The surface this minibinder covers is a stretch of helices on a helix-turn-helix transcriptional regulator from a Gemmatimonadota bacterium. It is rich in arginine, with aromatic and small polar side chains in between. Every structure and binding outcome here is computed, and none has been measured.

Target: MIRFSNTDRRRLARCCHALSDETRLRILERLSTGERCVCELTAALGAGQSRLSFHLKTLRDAGLVRDRRDGRWMYYAIDPEAVAEVGQLLGRVAARPQHQLPVLV

Starting binder: GLREIGEELLALAEEDPSEIFELADFFLDEAWEEIDEEADRGGDTEEALEEFFEVMEEMYELMQAVEEAEAAAQ

Structure prediction before any mutation:
Amino acid sequence: MIRFSNTDRRRLARCCHALSDETRLRILERLSTGERCVCELTAALGAGQSRLSFHLKTLRDAGLVRDRRDGRWMYYAIDPEAVAEVGQLLGRVAARPQHQLPVLV
Amino acid sequence: GLREIGEELLALAEEDPSEIFELADFFLDEAWEEIDEEADRGGDTEEALEEFFEVMEEMYELMQAVEEAEAAAQ
Repeated sequence: MIRFSNTDRRRLARCCHALSDETRLRILERLSTGERCVCELTAALGAGQSRLSFHLKTLRDAGLVRDRRDGRWMYYAIDPEAVAEVGQLLGRVAARPQHQLPVLV
Repeated sequence: GLREIGEELLALAEEDPSEIFELADFFLDEAWEEIDEEADRGGDTEEALEEFFEVMEEMYELMQAVEEAEAAAQ
């Protein structure tokens, strides 16, 4: 039986919650081509500032994006190592266990 | 537990819906702190995660209602 550690279950659950929202997926799509400023994300998504801030915090707290301040501008980028780690954790459940199938003789 | 905390925050948001995003932000911090503490004790986090998702669904419904009301006021 494959068991996640408590730390891995918690990390995976946090990341999955962060990914389970259509607006957050659209943010990731915008960030897939490079770093974006908050003003650019606001304009592209048509979201109110409070809603965008909540979604960006959710992604950052899950470790899926990083923020960077440059003067008065806040920028966000995907953390590719964090995304790869989520994929590796999920891959552990996709590793097919050896099933005992009935053998018809 | 997380359900009780979430219900208190949802009640505050019903009194002042403009606060829902800040209350949800606070709930996220409290929820992951509680889940992390349970995991550190070697406990089972399944009930806490279930409560977290249940509360977040209700918070997302309020967020959508607030955004719709704000759009209609513009």

The starting binder has no reliable predicted pose. Each mutant is built on the running best and compared with it, and mutations always refer to the binder.

## Mutant 1

F21->S and A24->Y alter helix 2, and G43->T alters the following loop. The original residues have no assignable contacts. Given these mutations, the model expects weaker binding. The pose remains uncertain, so contacts offer no explanation, and the starting design stays.

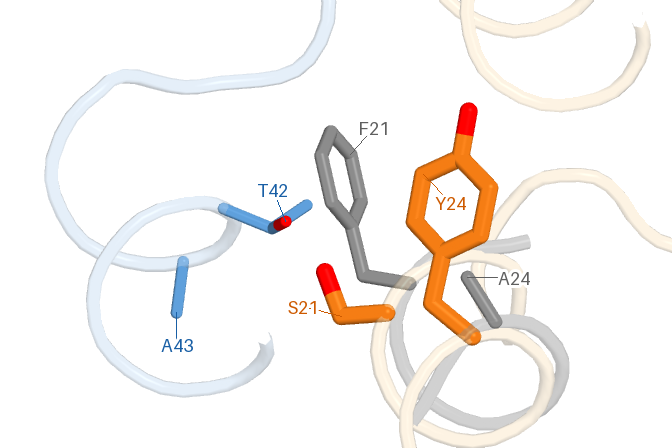
F21->S and A24->Y near target T42 and A43, with the old binder laid onto the new pose; old side chains are gray, new ones orange and target residues blue. Dashes in these pictures mark polar contacts in a single prediction; only those that persist from model to model count as bonds in the text.

## Mutant 2

T45->L replaces a helix 3 threonine, also without known contacts. This mutation greatly improves predicted binding and is carried forward. A confident pose appears, with L45 against target N6. Leucine is more hydrophobic than threonine and better suited to a helix, so it may help both the contact and the fold.

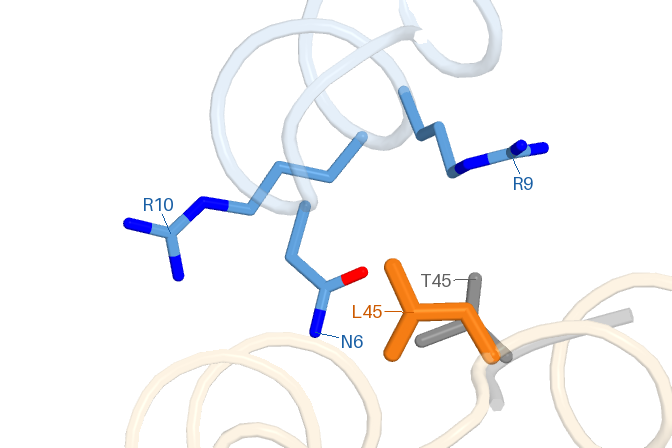
T45->L with target N6, R9 and R10.

## Mutant 3

A24->L enlarges a residue resting on target F54, and D40->E lengthens an acid salt-bridged to target R10. The prediction is strongly unfavorable, and both are dropped. The pose becomes uncertain. Leucine may crowd F54, or glutamate may misplace the charge.

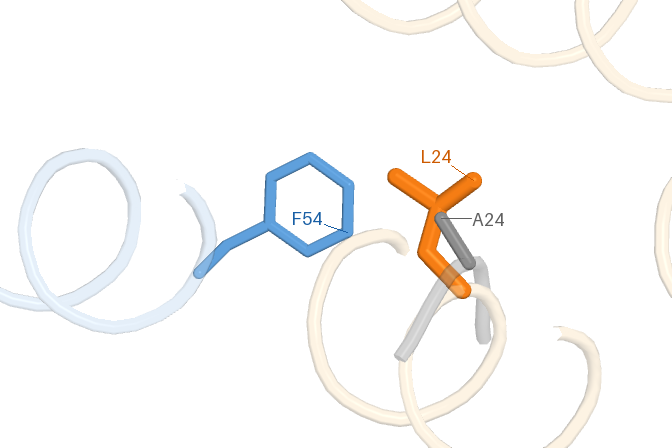
A24->L with target F54.

## Mutant 4

I35->L changes a residue grazing target R10. Y60->K removes a ring that lies against target H17 and F54 and hydrogen-bonds to H17 and R24. This is probably a much worse binder, and it is set aside. No reliable pose remains. Lysine may be repelled by the basic surface, though its effect is not isolated.

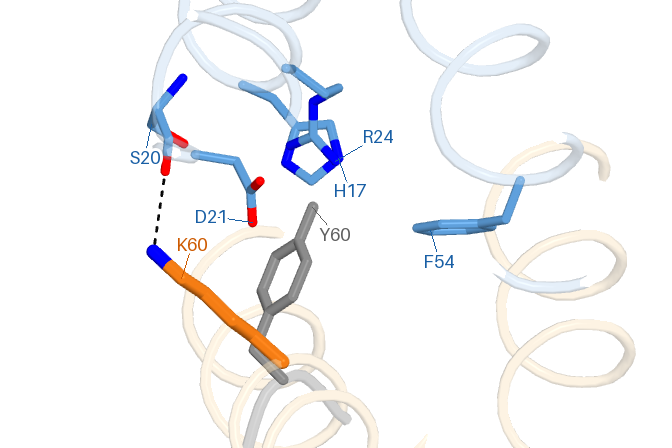
Y60->K with target H17, R24 and F54.

## Mutant 5

D25->A removes packing and a salt bridge with target K57, while L28->E puts an acid where leucine touches target F54. The mutant is predicted to far outbind the running best and replaces it.

E28 still leans on F54 and adds hydrogen bonds to target H17 and T58, while A25 only brushes F54 and K57. Elsewhere, binder D36 loses its salt bridge to target R14, binder F53 leaves target A13, and binder Y60 stops hydrogen-bonding to H17. Glutamate's ability to pack with its stem and bond with its tip plausibly outweighs these losses, but A25 may share the credit.

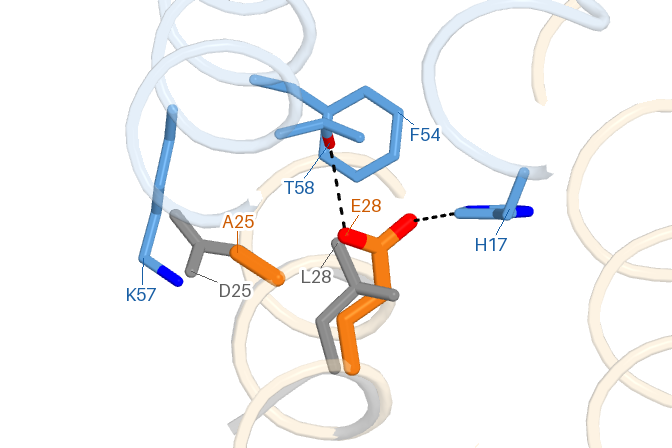
L28->E and D25->A with target H17, F54, K57 and T58.

## Mutant 6

L9->Y changes a helix 1 residue with no stable target contact. F21->Y adds a hydroxyl to a ring lying on target S50, R51 and F54, and E67->D shortens an acid that packs and pairs with R51. Given these mutations, the model expects essentially unaltered binding, so the running best stands. Y9 stays off the target, Y21 keeps the same partners, and D67 retains the salt bridge without the packing.

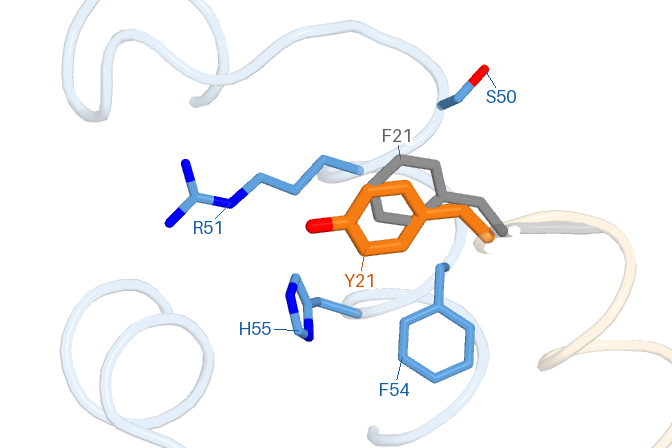
F21->Y with target S50, R51, F54 and H55.

## Mutant 7

L45->S, F52->M and F53->E alter helix 3, where L45 touches target N6 and both phenylalanines touch target H17. The set sharply reduces predicted binding and is discarded. M52 holds on to H17 and binder W32 gains contact with it, but S45 and E53 disengage, and binder G43 loses its backbone hydrogen bond to N6. Polar side chains probably serve these packing positions poorly.

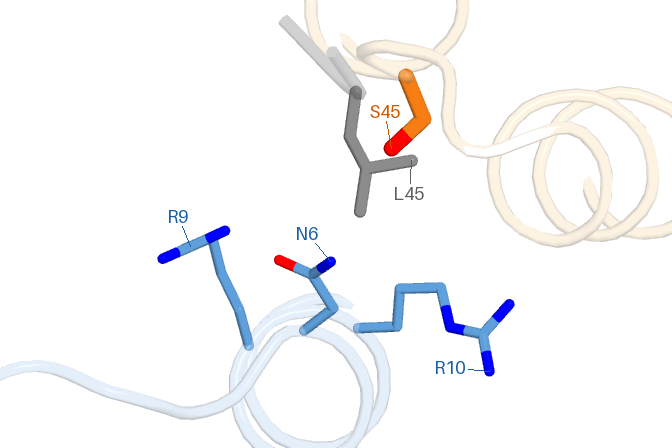
L45->S with target N6, R9 and R10.

## Mutant 8

E28->Q neutralizes the acid that meets target H17, F54 and T58. G42->A and L45->A change residues that respectively graze and pack against target N6. The computed call is unfavorable, and none is kept. Q28 retains F54 and T58 but loses the H17 bond. Neither alanine holds N6, with A45 merely brushing target R10, and binder L49 leaves target A13. Losses at either end of the site could be responsible.

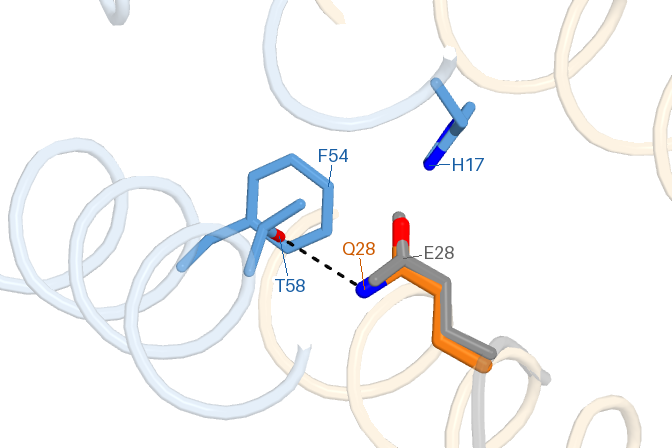
E28->Q with target H17, F54 and T58.

## Mutant 9

F21->Y and E67->D return, at the ring on target S50, R51 and F54 and the acid on R51. They are joined by Y60->S, removing a tyrosine that touches target H17 and F54 and hydrogen-bonds to target R24. This is probably a better binder, and all three are carried forward.

Y21 and D67 preserve their contacts, S60 makes no stable ones, and binder A25 settles onto F54. Comparison with mutant 6 points toward Y60->S, perhaps because it relieves crowding, although that mutant also carried L9->Y.

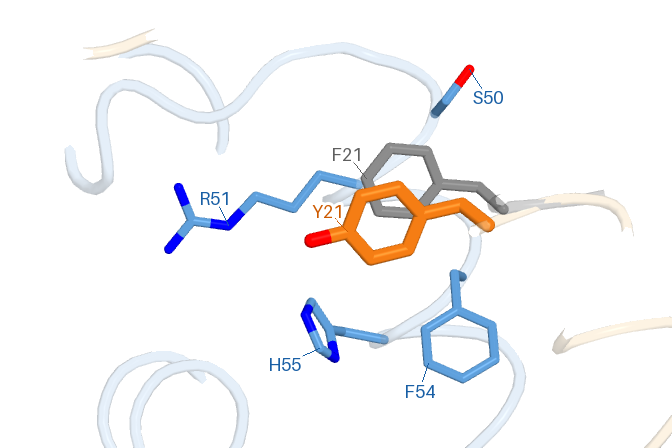
F21->Y with target S50, R51, F54 and H55.

## Mutant 10

I35->A and E38->A trim residues that skim target R10 and N6, respectively, while L49->E replaces a leucine on target A13. The mutant is predicted to fall far short of the running best and is dropped. None of the new residues engages the target. Binder A25, W32 and D40 also lose their respective contacts with target F54, A13 and R10. A carboxylate is probably a poor partner for the methyl group of A13.

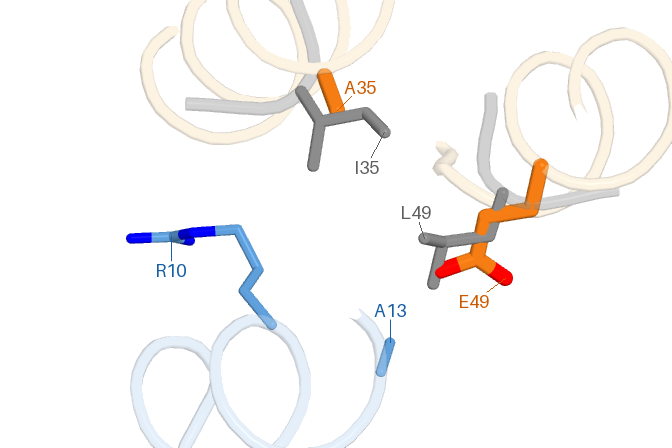
L49->E and I35->A with target R10 and A13.

## Mutant 11

Y21->H alone changes the ring on target S50, R51 and F54. Given this mutation, the model expects much weaker binding, so tyrosine stays. H21 touches the same residues, though binder A25 slips off F54. The contacts hardly explain so large a drop; the smaller, more polar ring may cover this patch less effectively.

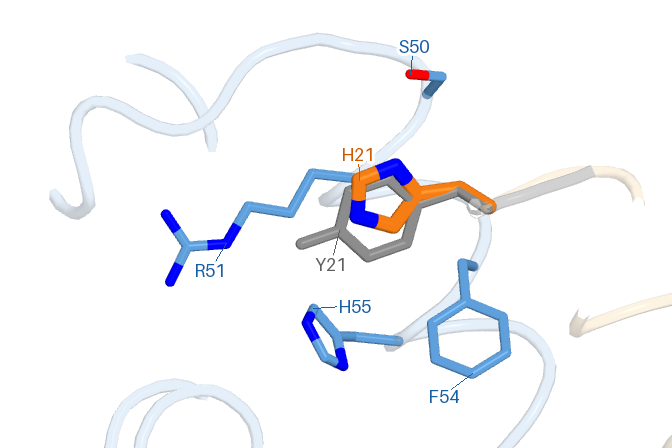
Y21->H with target S50, R51, F54 and H55.

## Mutant 12

I35->T, L49->W and F52->I change residues that respectively graze target R10, pack against A13 and rest on H17. Together they greatly reduce predicted binding and are not retained. T35 and W49 both pack against R10, and W49 keeps A13, but I52 loses H17. Binder W32 shifts from A13 to H17, and the contacts of binder A25 with target F54 and binder D40 with R10 disappear. The bulky tryptophan may displace its neighbors.

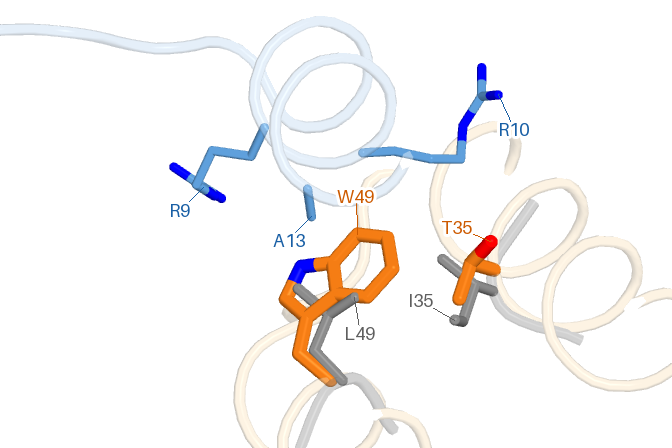
L49->W and I35->T with target R9, R10 and A13.

## Mutant 13

Y21->W enlarges the ring on target S50, R51 and F54. A25->F enlarges another F54 contact, and E38->Y replaces a residue skimming target N6. The prediction is strongly unfavorable, leaving the running best in place. W21 keeps its partners, F25 adds target K57, and Y38 touches nothing consistently. Binder E28 and I35 gain packing on target H17 and R10, respectively, while binder D67 loses packing on R51. These changes do not explain the result well, though crowding around F54 is possible.

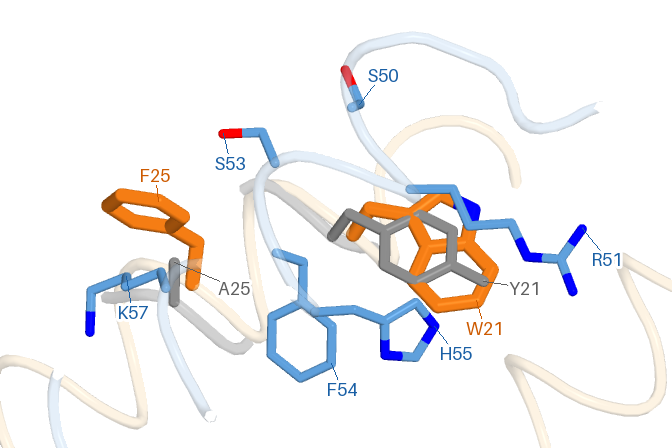
Y21->W and A25->F with target S50, R51, F54 and K57.

## Mutant 14

E28->V removes the acid touching target H17, F54 and T58. F52->L and F53->H change the rings on H17, the second of which also reaches target A13. This is probably a far worse binder, and it is discarded. All three positions disengage, and binder D40 loses its salt bridge to target R10. New packing by binder A25 and I35 apparently cannot make up for uncovering H17.

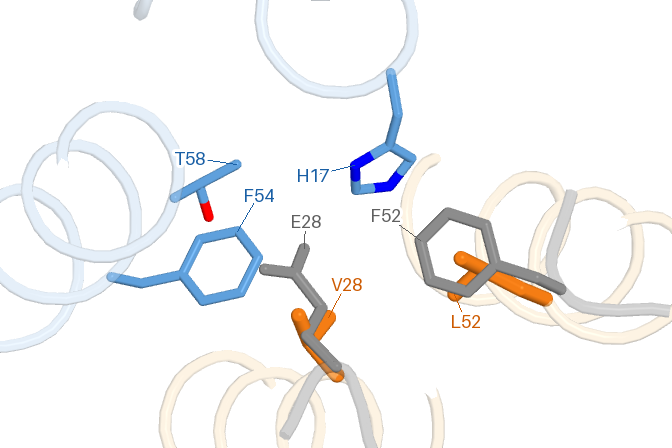
E28->V and F52->L with target H17, F54 and T58.

## Mutant 15

E28->V again replaces the partner of target H17, F54 and T58, now with L45->M at target N6 and D67->L at target R51. The mutant is predicted to underperform the running best by a wide margin and is dropped. It adopts a different pose, with none of the three in stable contact. Removing two acids may cost it the polar bonds that set its orientation.

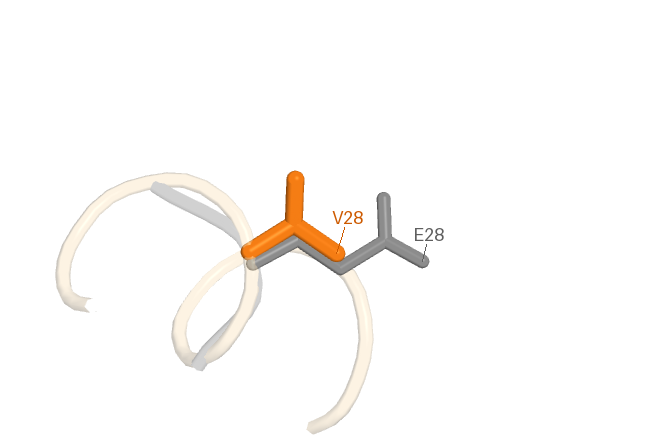
E28->V with the old binder laid onto the new pose and no target residue close enough to draw.

## Mutant 16

I35->D and G42->T replace residues that only lightly touch target R10 and N6, respectively. Given this pair, the model expects greatly diminished binding, and neither is kept. No dependable pose emerges. Such light contacts explain little, but aspartate may destabilize helix 2, or the loop may need glycine's flexibility.

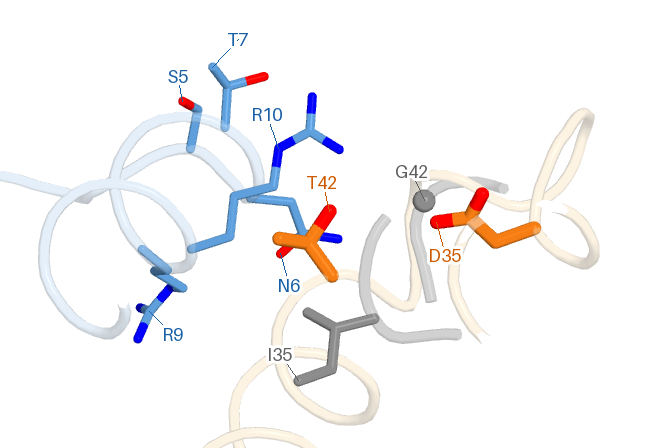
I35->D and G42->T near target N6, R9 and R10, with the mutant laid onto the earlier pose.

## Mutant 17

Y21->W enlarges the ring on target S50, R51 and F54. E28->L and L45->T restore the starting residues at the contacts with target H17, F54 and T58 and with target N6. The combination sharply lowers predicted binding and is not adopted.

W21 keeps its partners and L28 still meets F54, but the hydrogen bonds to H17 and T58 vanish. T45 only brushes target R10, and binder G43 and D40 lose their bonds to N6 and R10. The likely cost is undoing earlier gains, though W21 may contribute.

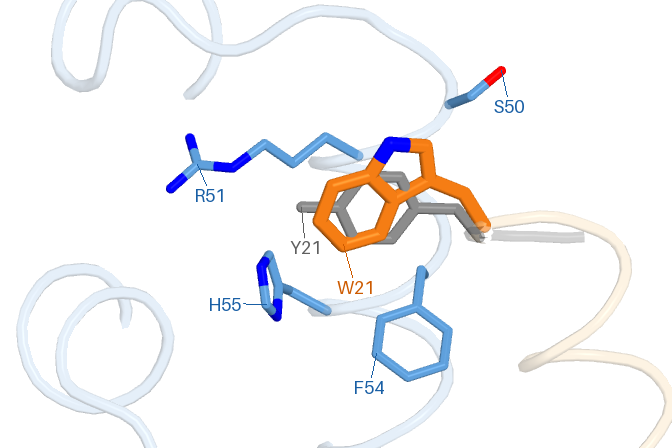
Y21->W with target S50, R51, F54 and H55.

## What this target wants

The best design is mutant 9, which carries F21->Y, D25->A, L28->E, T45->L, Y60->S and E67->D. It has a confidently modelled interface and far better predicted binding than the start.

Final binder: GLREIGEELLALAEEDPSEIYELAAFFEDEAWEEIDEEADRGGDLEEALEEFFEVMEEMSELMQAVDEAEAAAQ

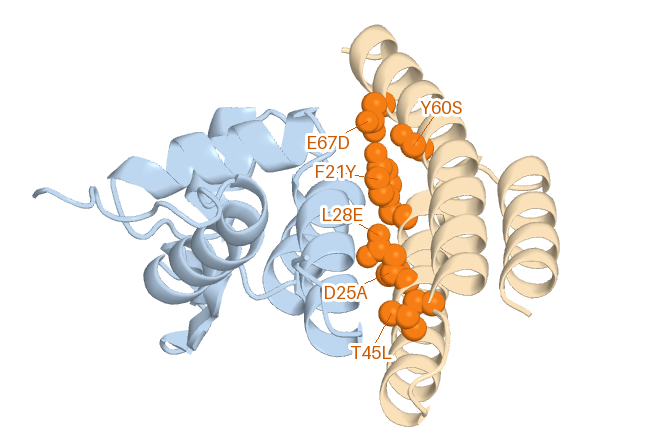
The final complex, with the target pale blue, the binder pale orange and side chains that differ from the start as orange spheres.

Around target F54, the predictions favor tyrosine or phenylalanine at binder position 21, small residues at 24 and 25, and a glutamate at 28 that also hydrogen-bonds to target H17 and T58. Serine suffices at binder position 60.

They favor hydrophobic cover along the other target helix: binder L45 on N6, W32 and L49 on A13, and F52, F53 and M56 on H17. Acids meet the basic residues, with binder D36 and D40 at target R10, binder D29 at target K57, and binder D67 at target R51.

The predictions disfavor histidine at binder position 21 and threonine at 45, the two preferences tested singly. Combined mutations also argue against extra bulk near target F54, polar replacements on the binder's hydrophobic face, loss of its E28, and changes to its I35 or loop glycines.